# Computed substitution variants of a minibinder against a DUF6968 domain-containing protein

Target, DUF6968 domain-containing protein (possibly one domain of it): MQADRLGKPLFTRTYHYGDGRKLVVRIWNPNKTQAPMFCWYQMGDGSLQRVPGVDPLGALFTAMRAIEMHLSYIRKNTDKELHWKGALPEGELGLPTFYPNDEKKD

Starting binder, a 77-residue minibinder: SKEEFERLKAELKSLLEKLDEIGKKNDIVKRFTRVLKNQAEIIIKSGSVAVLREFVEGVRNILKYVEKQEAIREARQ

Structure prediction before any mutation:
């Protein structure tokens, strides 16, 4: 799937590395015709990715969770100092991180 | 088609079990797997082969990515 066949992204967000380079994250509107829905997203210049969902809102939610997972792995697996410039609290990436009742003690 | 549905259910179970195993050592994967499991229940109840087929392909791609990233993470320890 090529990005130009998806139209304009639903939204974009720019993250920065410590050296000033940008990681532009893009999400497209979920498909609306049949379940499961897919939500396409792209991490920077990487390949287009998609995630499933039971409905359009579910696919979008799942995509945001997937993006958060990609960002987490970039932080864990590289020394590039990925951040969202100006975020408060410091280190915040501005994406859903977990379900409210997931904070059970180990 | 009924045979395909049962094959897809079995594959989905296997994929989710692999994600569960990774989730034991990576809480972000654990929480993401829970999201997928909740949606899987609804999709399986729908009975649609086409819907399940596309969902399974999506989960397959997610697992492939996660396995690659976990290998990198462990190598950096």
């Amino acid at each position: 799937m090529q990005a130009d066949r998806l139209g304009k992204p639903l939204f974009t967000r720019t993250y920065h590395y410590g050296d000033g380079r940008k990681l532009v994250v893009r999400i497209w509107n979920p498909n609306k015709t049949q379940a499961p829905m897919f939500c396409w997203y792209q991490m920077g210049d990487g390949s287009l990715q998609r995630v499933p969902g039971v409905d359009p809102l579910g696919a979008l939610f799942t995509a945001m969770r997937a993006i958060e997972m990609h960002l987490s792995y970039i932080r864990k697996n590289t020394d590039k100092e990925l951040h969202w410039k100006g975020a408060l609290p410091e280190g915040e990436l501005g994406l859903p991180t977990f379900y409210p009742n997931d904070e059970k003690k180990d | 088609s009924k045979e395909e549905f049962e094959r897809l259910k079995a594959e989905l179970k296997s994929l989710l079990e692999k994600l569960d195993e990774i989730g034991k050592k990576n809480d972000i994967v654990k929480r993401f797997t829970r999201v997928l499991k909740n949606q899987a229940e609804i999709i399986i109840k729908s009975g649609s082969v086409a819907v399940l087929r596309e969902f399974v392909e999506g989960v397959r791609n997610i697992l492939k990515y996660v396995e690659k990233q976990e290998a990198i993470r462990e190598a950096r320890q």

The target site combines a long helical face with a neighboring strand and loop region. The helical face runs from Gly58 to Asn77 and presents Phe61, Thr62, Arg65, Met69, His70, Tyr73 and Lys76. The strands contribute Phe38, Tyr41 and Arg50 to Gly53, and the loops add Ala35, Pro36, Val54, Tyr99 and Asp102. The surface is therefore mixed: greasy and aromatic patches are interrupted by basic side chains and hydrogen-bonding groups.

The starting binder meets this site with its helices 2 and 3. In helix 2, Phe32 lies among target Thr62, Arg65, Ala66 and Met69, while Arg34 forms a salt bridge with target Asp102. In helix 3, Tyr65 and Gln69 reach the Met69 to Asn77 stretch, and Val51, Glu54 and Phe55 face the strands and the Pro36 loop.

All structures and binding outcomes here are computational estimates; nothing has been measured in the laboratory. Each variant is compared with the baseline, the best design so far.

## 1. Glu54→Asp

The variant carries one substitution, Glu54→Asp, in binder helix 3. It ranks worse than the baseline, which stays unchanged. In the baseline, Glu54 lies against target Pro36 and Phe38. The variant's predicted pose is too uncertain to show what Asp54 does instead. Asp keeps the negative charge but is one carbon shorter, so reduced reach toward these two residues is a plausible cause.

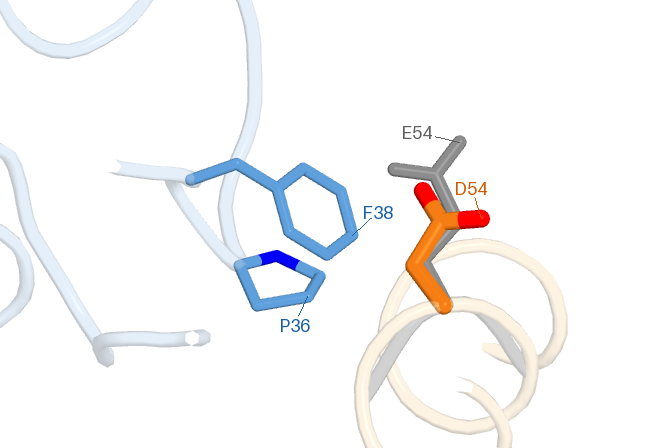
Glu54→Asp, with the variant laid onto the earlier design's pose and target Pro36 and Phe38 drawn; the old side chain is gray, the new one orange and the target's residues blue. The close-ups each come from a single predicted structure, whose polar contacts are dashed; a bond that most other predictions lack is treated as absent in the text.

## 2. Asn61→Lys with Arg73→His

The variant carries two substitutions in binder helix 3, Asn61→Lys and Arg73→His. The pair ranks better than the baseline, and both changes are carried forward. Residue 61 has no lasting contact with the target before or after. Residue 73 stays against target Lys76, and the backbone of His73 gains a hydrogen bond to target Asn77, while the Arg76 side chain loses one to the Asn77 backbone. Replacing Arg may ease charge repulsion near Lys76, but the two substitutions are not separated, so neither can claim the gain.

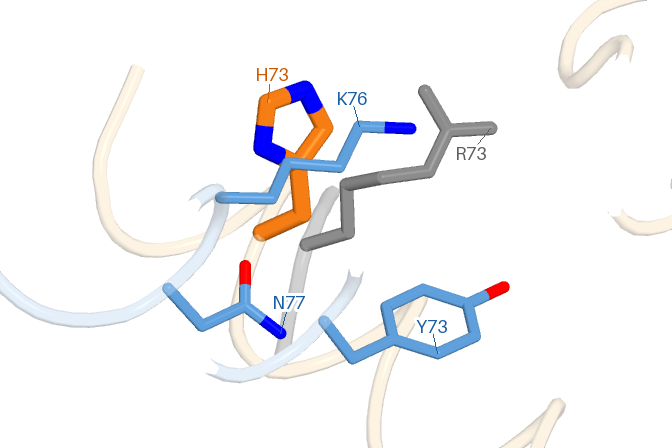
Arg73→His, with target Tyr73, Lys76 and Asn77 drawn.

## 3. Val29→Pro with His73→Arg

The variant carries two substitutions, Val29→Pro in binder helix 2 and His73→Arg in helix 3. It is strongly disfavored by the calculation, and the baseline keeps Val29 and His73. Val29 normally rests against target Tyr73, and His73 against Lys76; neither contact can be read reliably in the variant. Proline fits poorly inside a helix, which probably contributes, but the reversal at position 73 is tested at the same time and its share is unknown.

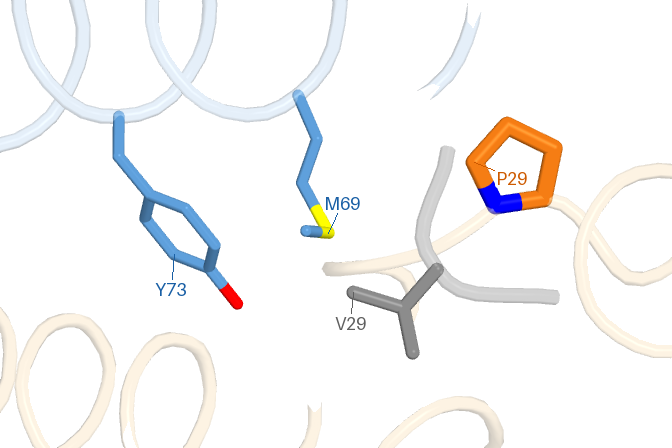
Val29→Pro, with the variant laid onto the earlier design's pose and target Met69 and Tyr73 drawn.

## 4. Phe32→Arg

The variant carries one substitution, Phe32→Arg, in binder helix 2. It ranks far worse than the baseline, which is retained. Phe32 sits in the middle of the helical face, touching target Thr62, Arg65, Ala66 and Met69. No dependable contacts are predicted for Arg32. The likely problem is charge: a positive side chain replaces an aromatic one beside the target's own Arg65.

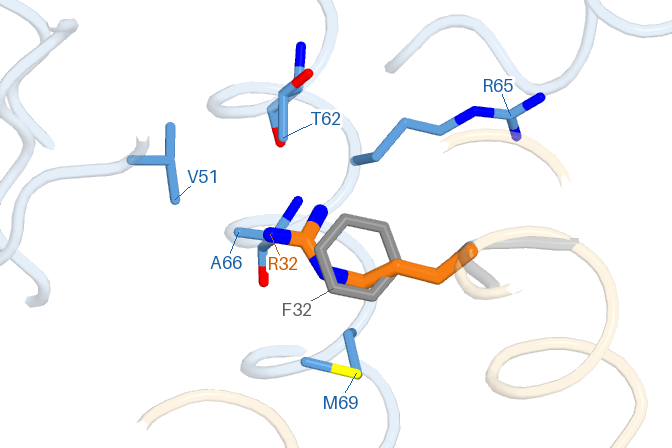
Phe32→Arg, with the variant laid onto the earlier design's pose and target Val51, Thr62, Arg65, Ala66 and Met69 drawn.

## 5. Val29→Phe

The variant carries one substitution, Val29→Phe, in binder helix 2. The calculation predicts much weaker binding, so Val29 remains in the baseline. Val29 makes a compact, greasy contact with target Tyr73. Phe is also greasy but considerably larger, and its placement is not predicted with confidence. Lack of room for the added bulk is a reasonable inference, though the uncertain pose cannot confirm it.

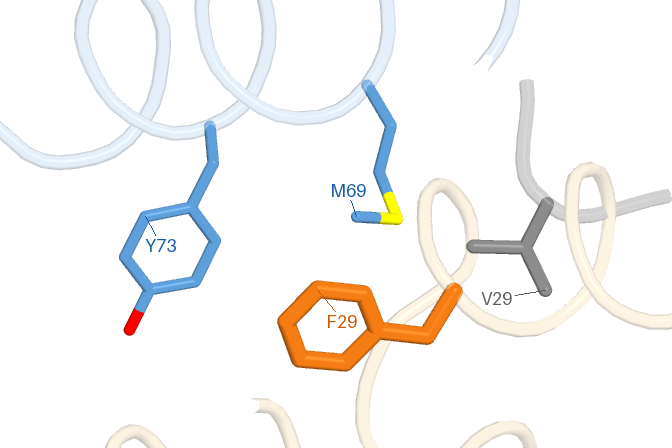
Val29→Phe, with target Met69 and Tyr73 drawn.

## 6. Glu70→Tyr

The variant carries one substitution, Glu70→Tyr, in binder helix 3. It ranks far below the baseline, and Glu70 is kept. Glu70 both hydrogen-bonds to target Tyr73 and lies against it. Tyr70 has no reliably predicted contact. Tyr can still hydrogen-bond, but it is bulkier and lacks the negative charge, a feature that may matter with target Lys76 nearby.

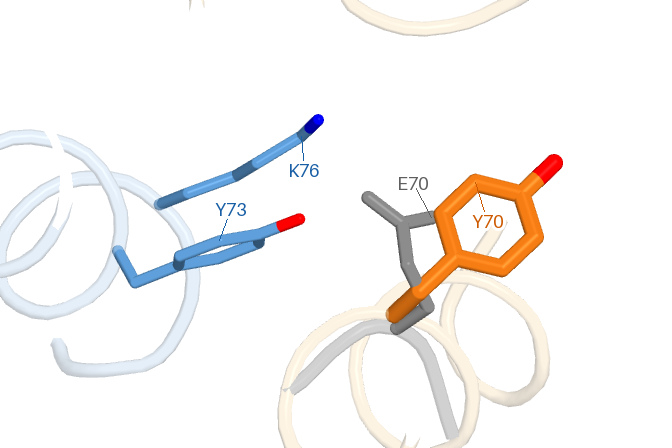
Glu70→Tyr, with the variant laid onto the earlier design's pose and target Tyr73 and Lys76 drawn.

## 7. Glu70→Ala with Ile72→Glu

The variant carries two substitutions in binder helix 3, Glu70→Ala and Ile72→Glu. It is heavily disfavored by the calculation, and neither change enters the baseline. Before the edits, Glu70 hydrogen-bonds to target Tyr73 and Ile72 rests against Asn77. Ala70 cannot form a side-chain hydrogen bond, and Glu72 puts a charge where a greasy side chain was. Either could be harmful, but the result belongs to the pair, and the pose is too uncertain to divide the blame.

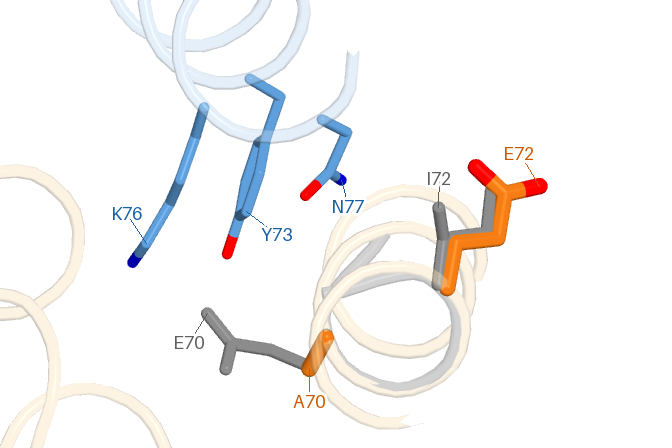
Glu70→Ala and Ile72→Glu, with the variant laid onto the earlier design's pose and target Tyr73, Lys76 and Asn77 drawn.

## 8. Val35→Phe

The variant carries one substitution, Val35→Phe, in binder helix 2. It is predicted to bind more tightly than the baseline, and Phe35 is carried forward. Val35 touches only target Phe61, whereas Phe35 extends over Phe61, Thr62, Arg65 and Phe98. Ile28 also gains contacts with Ser72, Tyr73 and Lys76. There is a cost: Gln39 loses its hydrogen bonds to Thr62 and the Val54 backbone, and Phe32 moves off Thr62. The larger greasy surface of Phe plausibly outweighs these losses.

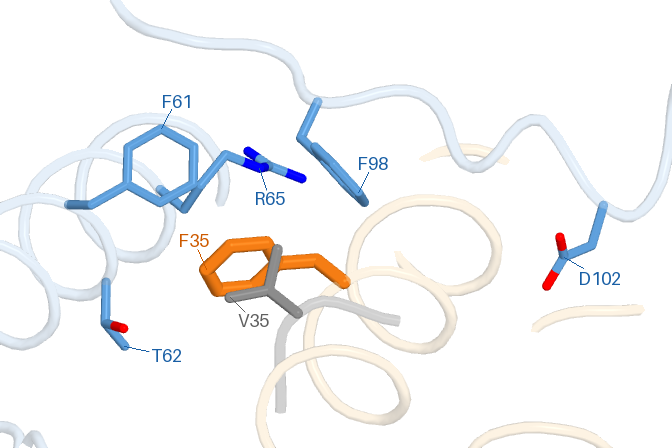
Val35→Phe, with target Phe61, Thr62, Arg65, Phe98 and Asp102 drawn.

## 9. Ile42→Val

The variant carries one substitution, Ile42→Val, in binder helix 2. It ranks about level with the baseline, which keeps Ile42. Either side chain makes only marginal contact with target Val54. Val is slightly smaller but equally greasy, and at this lightly used edge the difference appears to matter little.

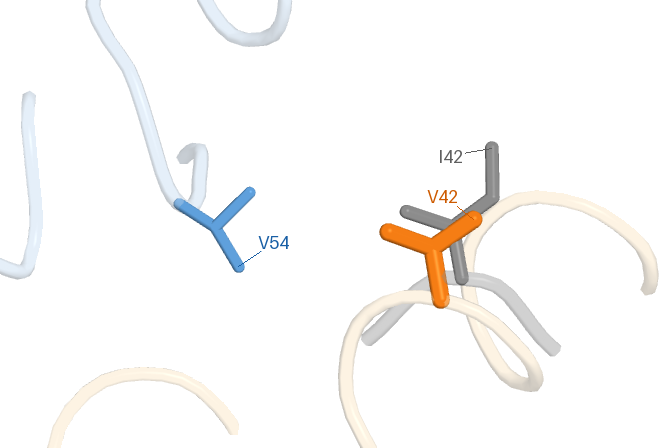
Ile42→Val, with target Val54 drawn.

## 10. Tyr65→Phe

The variant carries one substitution, Tyr65→Phe, in binder helix 3. It ranks far worse than the baseline, and Tyr65 stays. The aromatic ring remains against target Met69, His70 and Tyr73, but the hydrogen bond to His70 disappears along with the hydroxyl. A salt bridge between binder Glu70 and target Lys76 is lost as well. Since the ring contacts survive, the missing polar interactions are the likelier explanation.

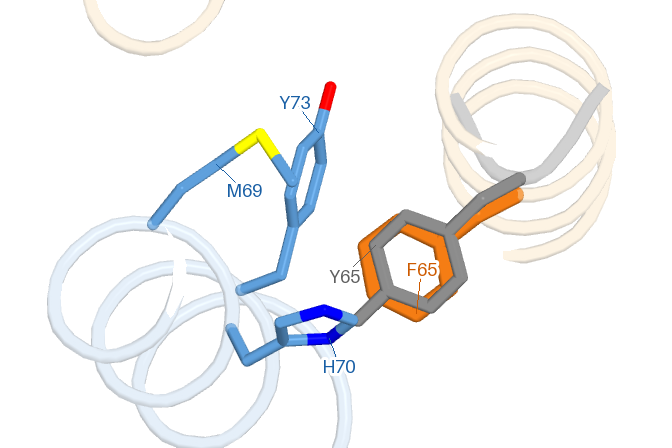
Tyr65→Phe, with target Met69, His70 and Tyr73 drawn.

## 11. Gly58→Tyr

The variant carries one substitution, Gly58→Tyr, in binder helix 3. It is strongly favored by the calculation, and Tyr58 joins the baseline. Binder Gly58, not to be confused with the target's own Gly58, has no side chain and no lasting contact. Tyr58 hydrogen-bonds to target Tyr41 and lies against Val51. A side chain that is both aromatic and able to hydrogen-bond appears to suit this previously unused strand surface.

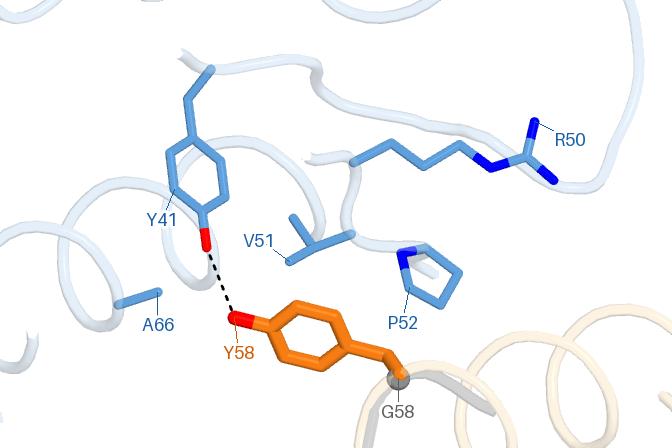
Gly58→Tyr, with target Tyr41, Arg50, Val51, Pro52 and Ala66 drawn.

## 12. Phe35→Val

The variant carries one substitution, Phe35→Val, in binder helix 2, returning this position to its starting residue. It ranks better than the baseline, and Val35 is carried forward beside Tyr58. Val35 gives up Phe98 but still touches target Phe61, Thr62 and Arg65. Elsewhere, Phe32 regains Thr62, Tyr58 reaches Arg50 and Arg76 settles against Asn77. Phe was favored here when position 58 was Gly, so the preference seems to depend on context; the smaller Val may let its neighbors settle better now.

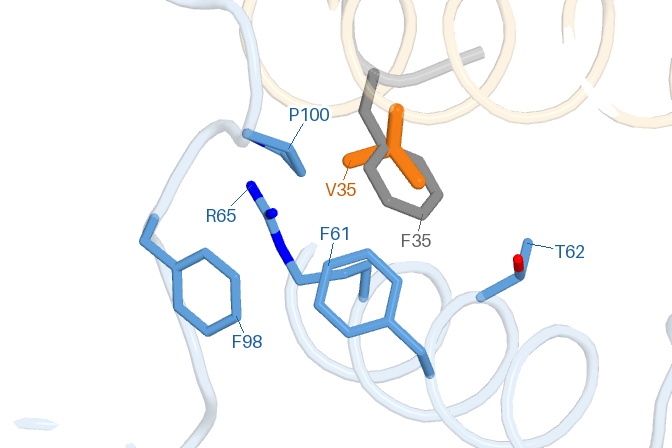
Phe35→Val, with target Phe61, Thr62, Arg65, Phe98 and Pro100 drawn.

## 13. Ala50→Lys

The variant carries one substitution, Ala50→Lys, in binder helix 3. Its rank is essentially that of the baseline, which keeps Ala50. Both residues lie against target Pro36, and no other contact changes. The longer, charged side chain finds no new partner, consistent with the flat result.

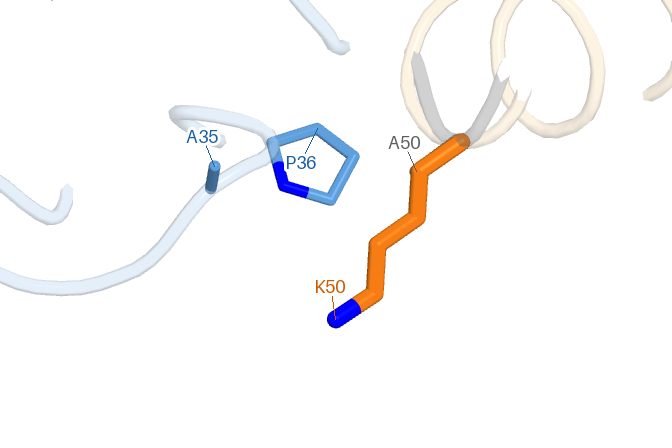
Ala50→Lys, with target Ala35 and Pro36 drawn.

## 14. His73→Lys

The variant carries one substitution, His73→Lys, in binder helix 3. The calculation finds little to separate it from the baseline, where His73 remains. His73 rests against target Lys76; Lys73 instead places a like charge close to it, and Arg76 loses its contact with Asn77. Some repulsion would be expected, yet the predicted cost is negligible, perhaps because long, flexible side chains can move apart.

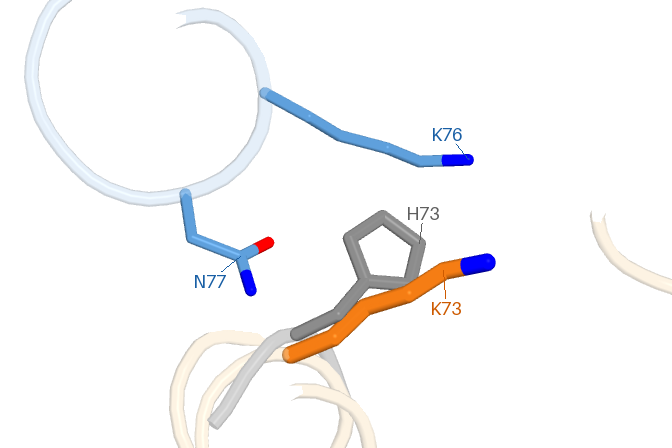
His73→Lys, with target Lys76 and Asn77 drawn.

## 15. Leu36→Asn

The variant carries one substitution, Leu36→Asn, in binder helix 2. It is predicted to bind far more weakly, and Leu36 is retained. Residue 36 only grazes target Thr62 in either form, so its direct contact does not explain the size of the drop. The changes lie around it: Phe32 and Val35 both lose Thr62, and Tyr58 loses its hydrogen bond to Tyr41, while Ile62 gains Met69. Replacing a greasy side chain with a polar one may disturb these neighbors.

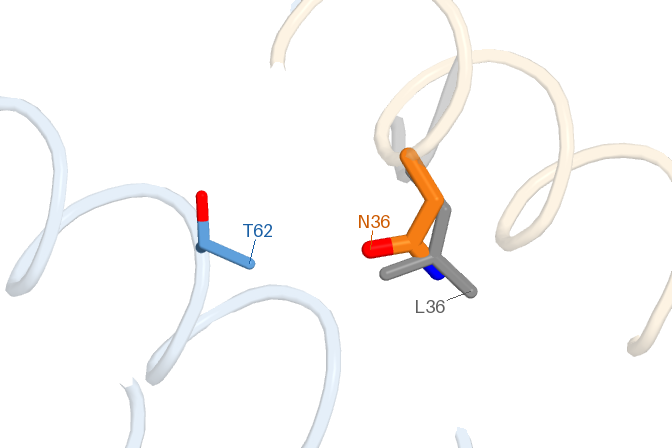
Leu36→Asn, with target Thr62 drawn.

## 16. Ser46→Tyr

The variant carries one substitution, Ser46→Tyr, in binder helix 2. It ranks about the same as the baseline, which keeps Ser46. Despite its much greater size, Tyr46 makes no more than the slight contact with target Val54 that Ser46 already has. Val51 loses its contact with Gly53. An aromatic side chain seems to add little where it finds so little surface to cover.

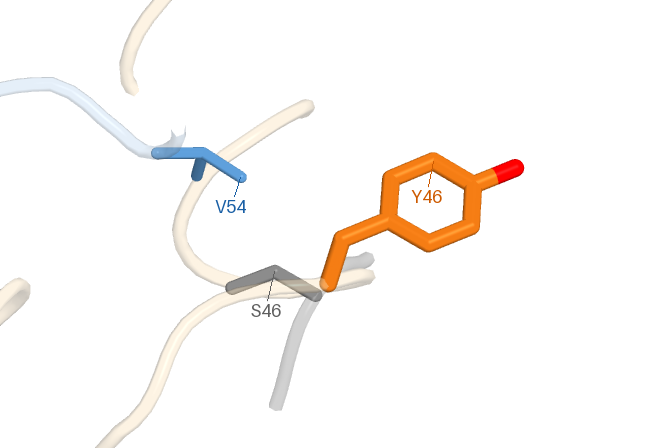
Ser46→Tyr, with target Val54 drawn.

## 17. Gln69→Arg

The variant carries one substitution, Gln69→Arg, in binder helix 3. It is disfavored by the calculation, and Gln69 stays in the baseline. Both residues lie against target Tyr73 and keep a hydrogen bond from their own backbone to Asn77. Gln69 makes a further hydrogen bond to Asn77, which Arg69 exchanges for one to the Tyr73 backbone. Ile72 and Arg76 also lose contact with Asn77, while Asn38 gains Pro100. The new hydrogen bond apparently does not make up for the weakened grip on Asn77.

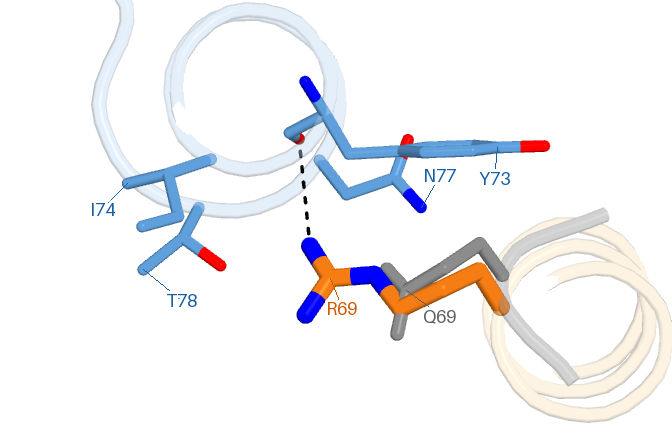
Gln69→Arg, with target Tyr73, Ile74, Asn77 and Thr78 drawn.

## Final design and what the target wants

The best design overall is the baseline reached with Phe35→Val. It differs from the starting binder by Gly58→Tyr, Asn61→Lys and Arg73→His, and ranks far better than that start.

Final binder: SKEEFERLKAELKSLLEKLDEIGKKNDIVKRFTRVLKNQAEIIIKSGSVAVLREFVEYVRKILKYVEKQEAIHEARQ

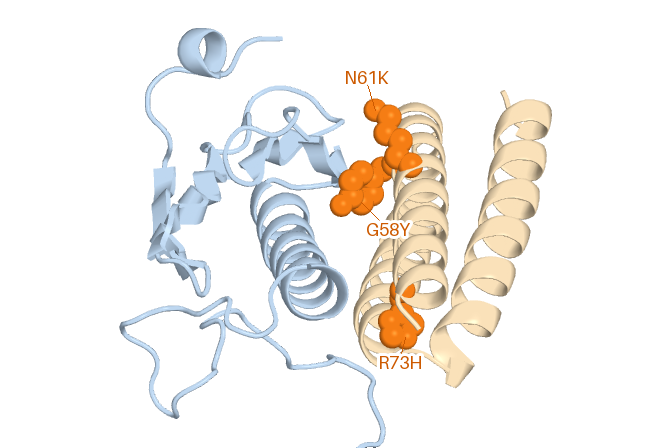
The whole final complex, with the target pale blue, the binder pale orange and the side chains that differ from the start shown as orange spheres.

Along the target's helical face, the predictions favor a greasy helix 2. Position 32 wants an aromatic residue among Thr62, Arg65, Ala66 and Met69, and a positive charge there is strongly disfavored. Position 29 favors compact Val against Tyr73; Phe fares far worse, as does Pro in a variant that also alters residue 73. Position 35 accepts Val or Phe, but Val is preferred once Tyr58 is present. Leu36 should stay greasy even though it hardly meets the target.

In helix 3, Tyr65 needs both its ring and its hydroxyl, which serve Met69, His70 and Tyr73. Glu70 is best kept for its hydrogen bond to Tyr73, although the evidence against Ala comes from a paired change. Gln69 is preferred over Arg for holding Asn77. Toward the strands, Tyr at position 58 is the clearest single gain, meeting Tyr41, Arg50, Val51 and Pro52, and Glu54 is favored over the shorter Asp.

Positions 42, 46 and 50 tolerate the changes tried but offer little gain. Position 73 accepts His or Lys, and the benefit first seen with His cannot be separated from that of Lys61. Overall, the predictions favor filling unused strand surface with an aromatic side chain that can also hydrogen-bond, while avoiding added bulk at position 29, a positive charge at position 32 and the loss of polar partners for His70, Tyr73 and Asn77.